Q: The target is a bacterial T9SS type A sorting domain-containing protein.

Target sequence: MENYNELPRNYALYDNYPNTFNPTTIIHYEIPKISNVTLTIYNMNGQVVERLVNQKQEPGFYSVNWDAGNVSTGVYFYRIEADGFQQVKKMLLIK

Starting nanobody, numbered sequentially: DVQLQASGGGSVQAGGSLRLSCVASQNIDWIIISGWYRQVPGSQRERVALIIGGEINYAGSVEGRFTISRDNAKNSIYLQMNNLKPEDSAVYYCRADYPLEYWGQGTQVTVSS

Structure prediction before any mutation:
């Protein structure tokens, strides 16, 4: 293992864990350089449910908790945007 | 800024078909949220077909009859509407996020019985 003080080399958005959850899950991502980062939750109608991250962030590995206690069972999407990088993944809330 | 030009609406008899087009003023290769919505006067705009994260999500009332697609070379998003019903009559709006949310001007679809 050679991972001492290593910063990410690439932008990445990872699968949330647990992917099927009630009511909390953790979203992991990484950024390789200082970026203006947004992390947004959408429902199936394309409506914004919550913005979990909306700030300038240093290079690093990030974990963000989402507590979905106030929304309905269903499919949700989380979208990262960081200075031209963007990716969306799906998660399932079962209460 | 980004402009979305919707077209292809018109008047058809029930059972007919129309193909809506939405031409973007900027490259669509990288957008990952796009779709079609519709609105009748006095109602809220509702989802018809949405592409988000590589998945396509149709409203239940149109599933099996409508198909959304993209042609990135033509900067275009399409909605093929088959077996049209009077209840499909509405103004149809395209949407694309750059990452700000942009909307087309709308194209009227009128389906007569």
């Amino acid at each position: 293992m050679e991972n001492y003080n290593e910063l990410p080399r690439n932008y990445a958005l990872y699968d949330n864990y647990p992917n099927t959850f009630n009511p909390t899950t953790i979203i992991h991502y990484e950024i390789p350089k200082i970026s203006n980062v947004t992390l947004t939750i959408y429902n199936m109608n394309g409506q914004v449910v919550e913005r979990l991250v909306n700030q300038k962030q240093e290079p690093g590995f990030y974990s963000v908790n989402w507590d979905a206690g106030n929304v309905s069972t269903g499919v949700y999407f989380y979208r990262i945007e960081a200075d031209g990088f963007q990716q969306v993944k799906k998660m399932l809330l079962i209460k | 800024d980004v402009q979305l030009q919707a077209s292809g609406g018109g008047s058809v008899q029930a059972g007919g078909s129309l193909r809506l087009s939405c031409v973007a003023s900027q490259n669509i290769d990288w957008i990952i949220i796009s779709g079609w919505y519709r609105q009748v006067p006095g109602s809220q705009r509702e989802r018809v077909a949405l592409i988000i994260g590589g998945e396509i999500n149709y409203a239940g009332s149109v599933e099996g009859r409508f198909t959304i697609s993209r042609d990135n070379a033509k900067n275009s998003i399409y909605l093929q509407m088959n077996n049209l019903k009077p209840e499909d009559s509405a103004v149809y709006y395209c949407r694309a996020d750059y990452p700000l949310e942009y909307w087309g001007q709308g194209t009227q679809v009128t389906v007569s019985s």

All structures and effects here come from computation, not experiment.

Would ordering E55Y, in CDR2, give me a better predicted binder than I have now?

A: Yes, a better one. E55 forms a salt bridge with target K90. Tyrosine gives that up but lies against target F77, V88, K89 and K90, and hydrogen-bonds to the K90 backbone. Covering this patch seems worth more than the charge pair. E55Y becomes the running best.

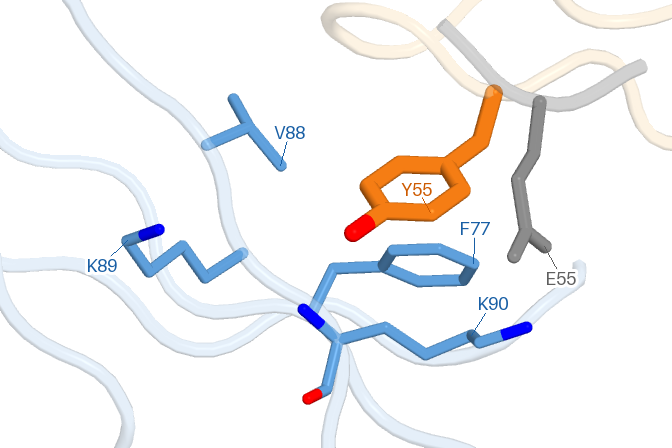
E55Y beside target F77, V88, K89 and K90, with the old side chain gray, the new orange and the target blue. In every panel, a dashed line is a polar contact in that particular model; the discussion ignores those that don't recur across predictions.

Q: Relative to the running best, is L50V/P99F predicted to bind tighter or looser?

A: Looser. In CDR2, valine only grazes the target's M44 loop, much as leucine does. In CDR3, phenylalanine loses proline's contact with target E81. Binder R47 also loses its hydrogen bond to the M44 backbone. Either replacement could be responsible.

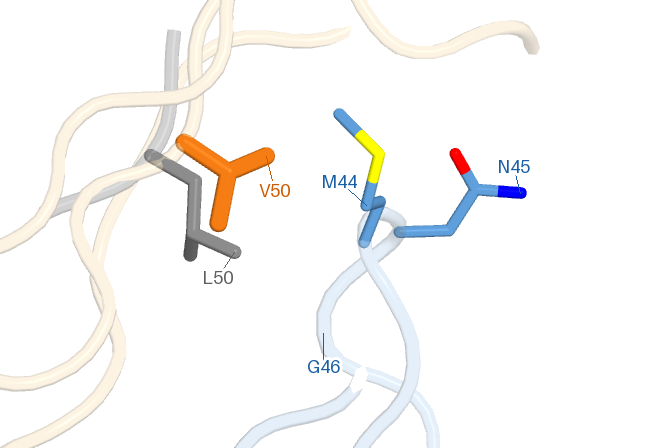
L50V near target M44, N45 and G46.

Q: Does Y55K/R95T weaken predicted binding?

A: Yes, greatly, and no reliable binding arrangement emerges. It removes both the tyrosine ring and CDR3 residue R95, which hydrogen-bonds to the target's G46 backbone. Lysine may also be repelled by target K89 and K90.

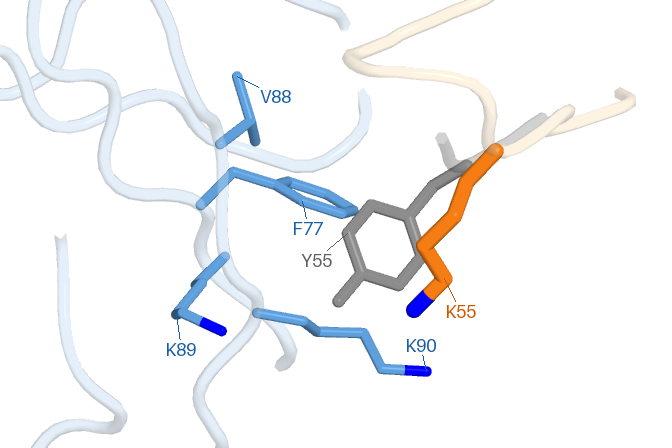
Y55K overlaid on the earlier design's pose, with target F77, V88, K89 and K90.

Q: Would P99G give me a better predicted binder?

A: No, a worse one. Glycine only brushes target R79 and E81, and binder W30 loses its backbone hydrogen bond to target Q86. Added loop flexibility may contribute.

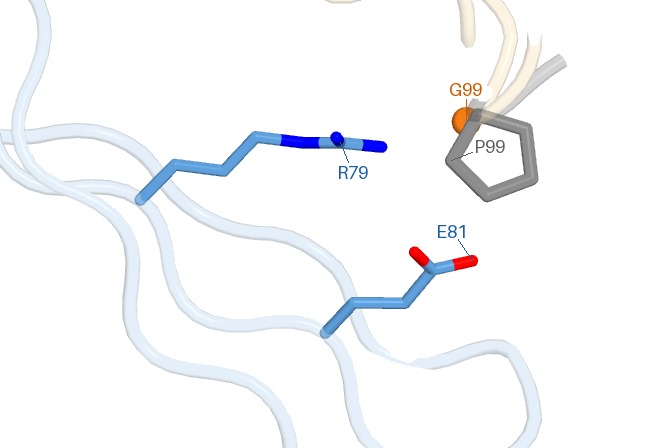
P99G near target R79 and E81.

Q: Is L50G expected to bind tighter or looser?

A: Far looser, with no dependable model of the complex. Leucine's faint contact with target M44, N45 and G46 hardly explains that. It may instead support neighboring binder side chains, which glycine cannot do.

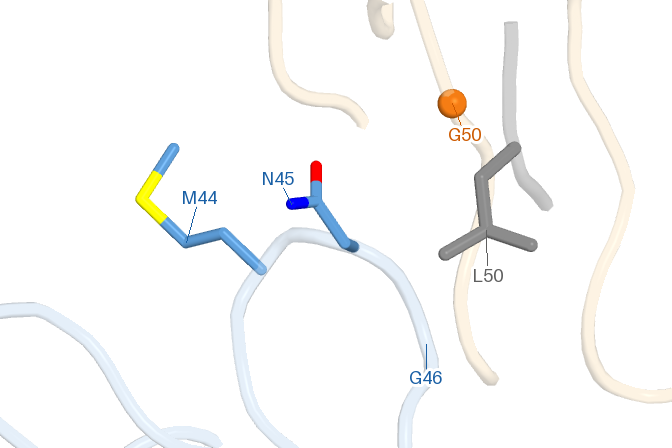
L50G near target M44, N45 and G46.

Q: Does Y55F weaken predicted binding?

A: No, binding looks about the same. Phenylalanine covers the same target residues without the hydrogen bond to K90, suggesting that the ring matters more than the hydroxyl. Tyrosine stays.

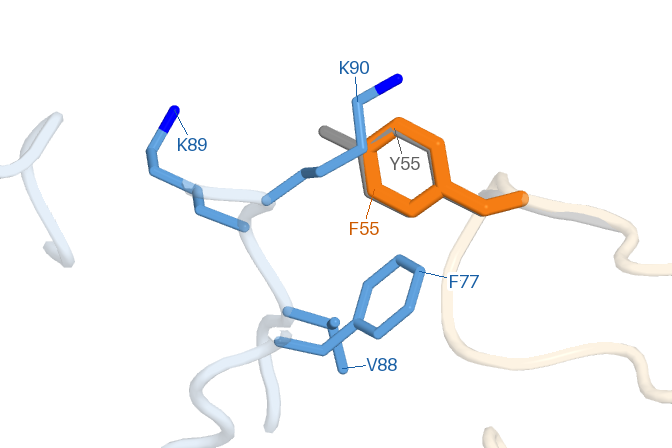
Y55F beside target F77, V88, K89 and K90.

Q: Would L50G/Y55R give me a better predicted binder?

A: No, a far worse one, whose placement is uncertain. Arginine puts a positive charge where the ring meets the target's lysines, but L50G alone is already very damaging, so arginine's share is unknown.

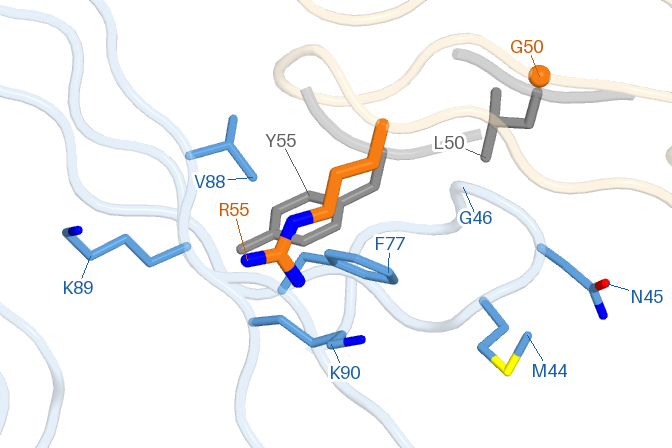
L50G/Y55R overlaid on the earlier design's pose, with target M44, N45, G46, F77, V88, K89 and K90.

Q: Is I32L, in CDR1, predicted to bind tighter or looser?

A: Neither; modelled affinity roughly matches the running best. Leucine keeps target Q86, Q87 and V88 but loses R79, which binder I33 picks up, perhaps compensating. I32 stays.

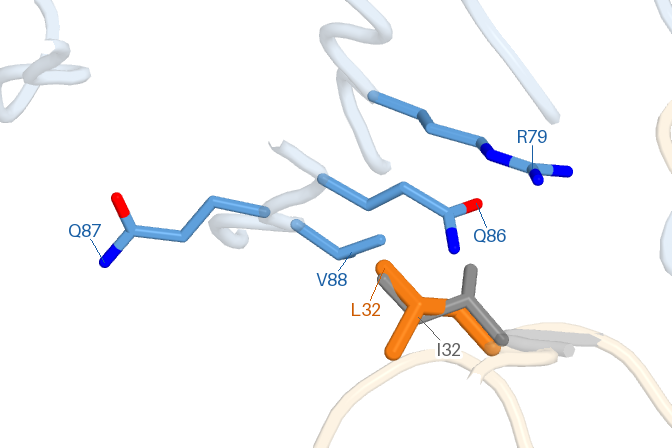
I32L beside target R79, Q86, Q87 and V88.

Q: Does I52L, in CDR2, weaken predicted binding?

A: No, it looks essentially unaffected. Isoleucine rests against target Y42, F77 and V88, while leucine keeps only F77. The contacts don't explain why this costs so little. I52 stays.

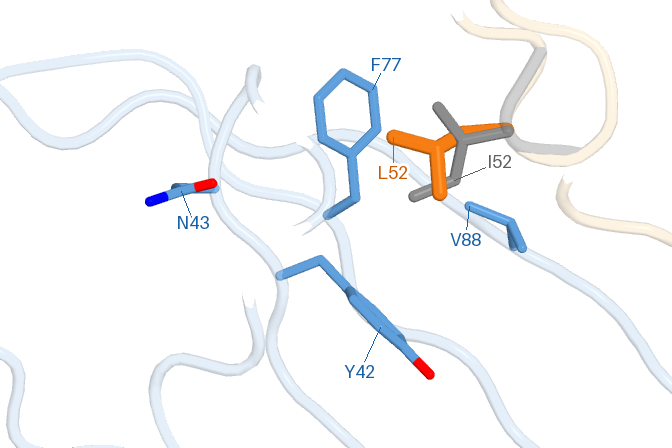
I52L near target Y42, N43, F77 and V88.

Q: Would L50Y/G53N give me a better predicted binder?

A: No, a far worse one, without a trustworthy docked structure. L50 lightly touches the target's M44 loop, and CDR2 residue G53 skims target V88. Larger side chains might crowd either spot.

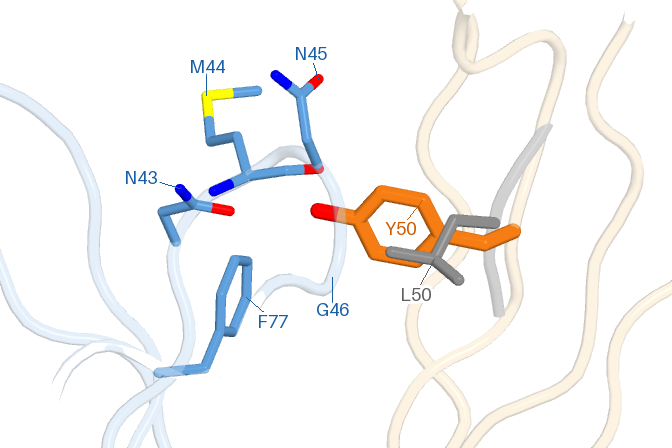
L50Y overlaid on the earlier design's pose, with target N43, M44, N45, G46 and F77.

Q: Is I52N/D97A expected to bind tighter or looser?

A: Far looser, with no reliable placement. Asparagine puts a polar amide where isoleucine meets target Y42, F77 and V88, a plausible cost. D97, in CDR3, has no lasting target contact in the running best, but its loss could still matter.

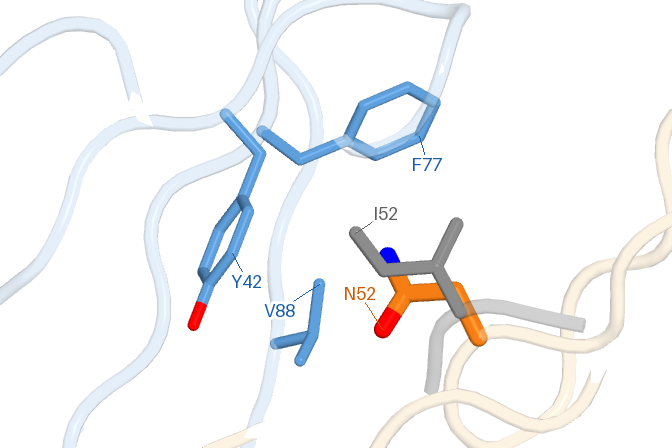
I52N overlaid on the earlier design's pose, with target Y42, F77 and V88.

Q: Does G54Q/P99D weaken predicted binding?

A: No, it strengthens it. In CDR2, G54 has no persistent target contact, whereas glutamine hydrogen-bonds to the target's V88 backbone. Aspartate loses proline's contact with target E81 and gains nothing stable. The new bond may help, but neither replacement is tested alone. Both join the running best.

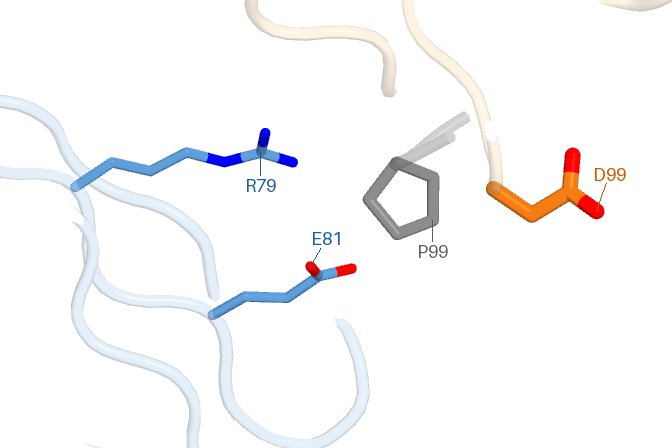
P99D near target R79 and E81.

Q: Would N57L, in CDR2, give me a better predicted binder?

A: Yes, a better one. Asparagine touches target M44 and F77 and hydrogen-bonds to the M44 backbone. Leucine keeps both contacts without the bond, and its hydrocarbon probably suits these nonpolar side chains better. N57L is carried forward.

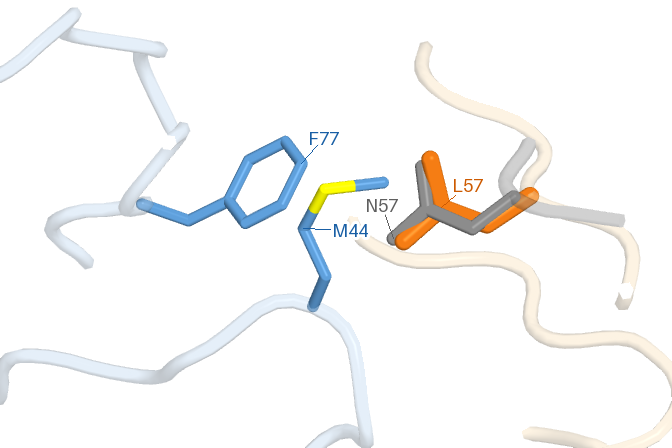
N57L beside target M44 and F77.

Q: Is L50T/L57W predicted to bind tighter or looser?

A: Far looser, and the binder finds no convincing position. Tryptophan may be too bulky against target M44 and F77, or the smaller, polar threonine may substitute poorly for L50. This trial cannot separate them.

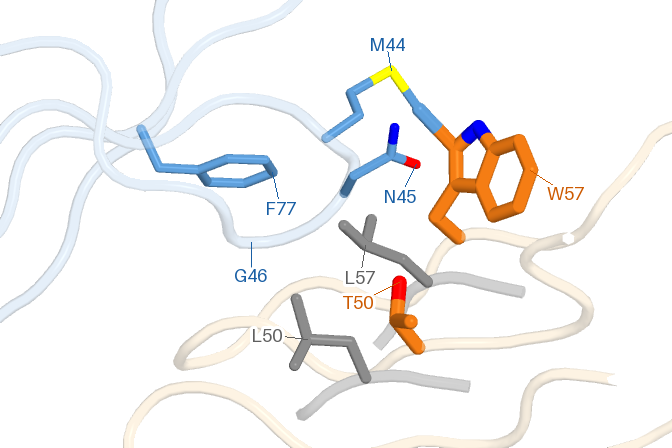
L50T/L57W near target M44, N45, G46 and F77.

Q: Does L50N weaken predicted binding?

A: Yes, greatly. Asparagine gains a hydrogen bond to the target's M44 backbone, but binder R47 loses its own, and binder I52 loses contact with target Y42 and V88. This supports the idea that L50 helps position its neighbors.

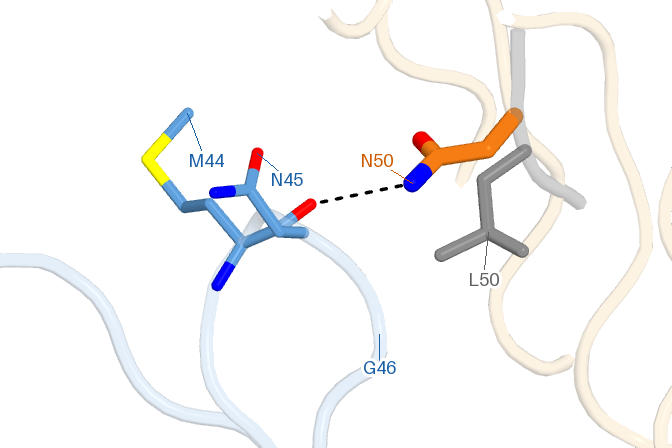
L50N near target M44, N45 and G46.

Q: Would I52M give me a better predicted binder?

A: No, a worse one. Methionine keeps target Y42 and F77 but loses V88. Leucine loses that contact too without penalty, so methionine's longer, more flexible chain is a likelier cause.

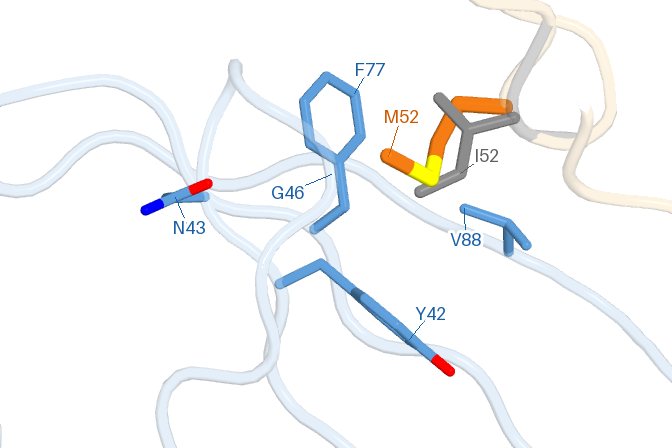
I52M near target Y42, N43, G46, F77 and V88.

Q: Is I33L/Y55W expected to bind tighter or looser?

A: Looser. In CDR1, leucine keeps target Y42 but loses R79. Tryptophan covers the same patch as tyrosine without the K90 hydrogen bond. Phenylalanine manages without that bond, so tryptophan's bulk or the change at 33 is more suspect.

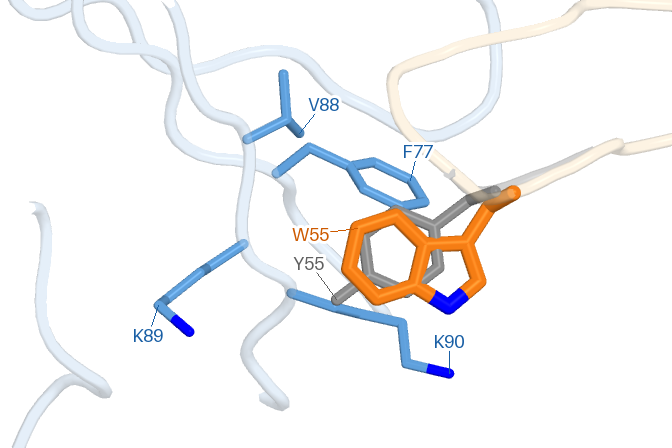
Y55W beside target F77, V88, K89 and K90.

Q: Does I32V weaken predicted binding?

A: No, binding looks about the same. Valine still reaches target R79, Q86 and V88, so isoleucine's extra carbon appears dispensable. I32 stays.

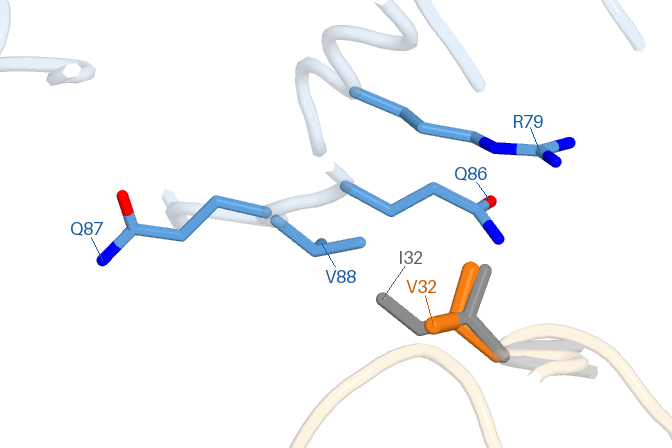
I32V near target R79, Q86, Q87 and V88.

Q: Which design is best overall?

A: The one carrying G54Q/E55Y/N57L/P99D, predicted to bind far better than the start, with a confidently modelled interface.

Final sequence: DVQLQASGGGSVQAGGSLRLSCVASQNIDWIIISGWYRQVPGSQRERVALIIGQYILYAGSVEGRFTISRDNAKNSIYLQMNNLKPEDSAVYYCRADYDLEYWGQGTQVTVSS

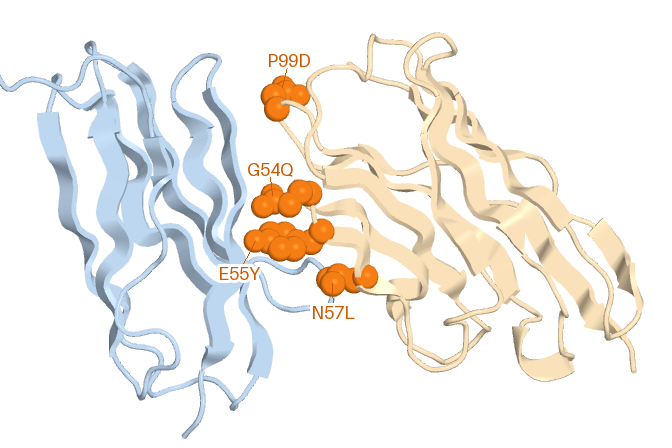
The final complex, with the target pale blue, the binder pale orange and the changed side chains as orange spheres.

Q: What does this target want from a binder?

A: The predictions favor nonpolar coverage around target F77. That means tyrosine or phenylalanine at binder position 55, lying across F77 and the V88 to K90 strand, leucine at 57 against M44 and F77, and isoleucine or leucine at 52. In CDR1, position 32 accepts isoleucine, leucine or valine near target Q86 and V88, while I33 meets target Y42 and R79. Q54 and D99 are favored as a pair.

Hydrogen bonds complete the modelled interface: binder R47, Y37 and R95 reach the backbone of target M44, N45 and G46 respectively, and the binder's W30 backbone reaches target Q86.

The predictions also favor keeping L50, despite its slight target contact, and avoiding methionine at 52 and glycine at 99. Positive charge at 55, asparagine at 52 and tryptophan at 55 or 57 look risky, though each is seen only alongside another replacement.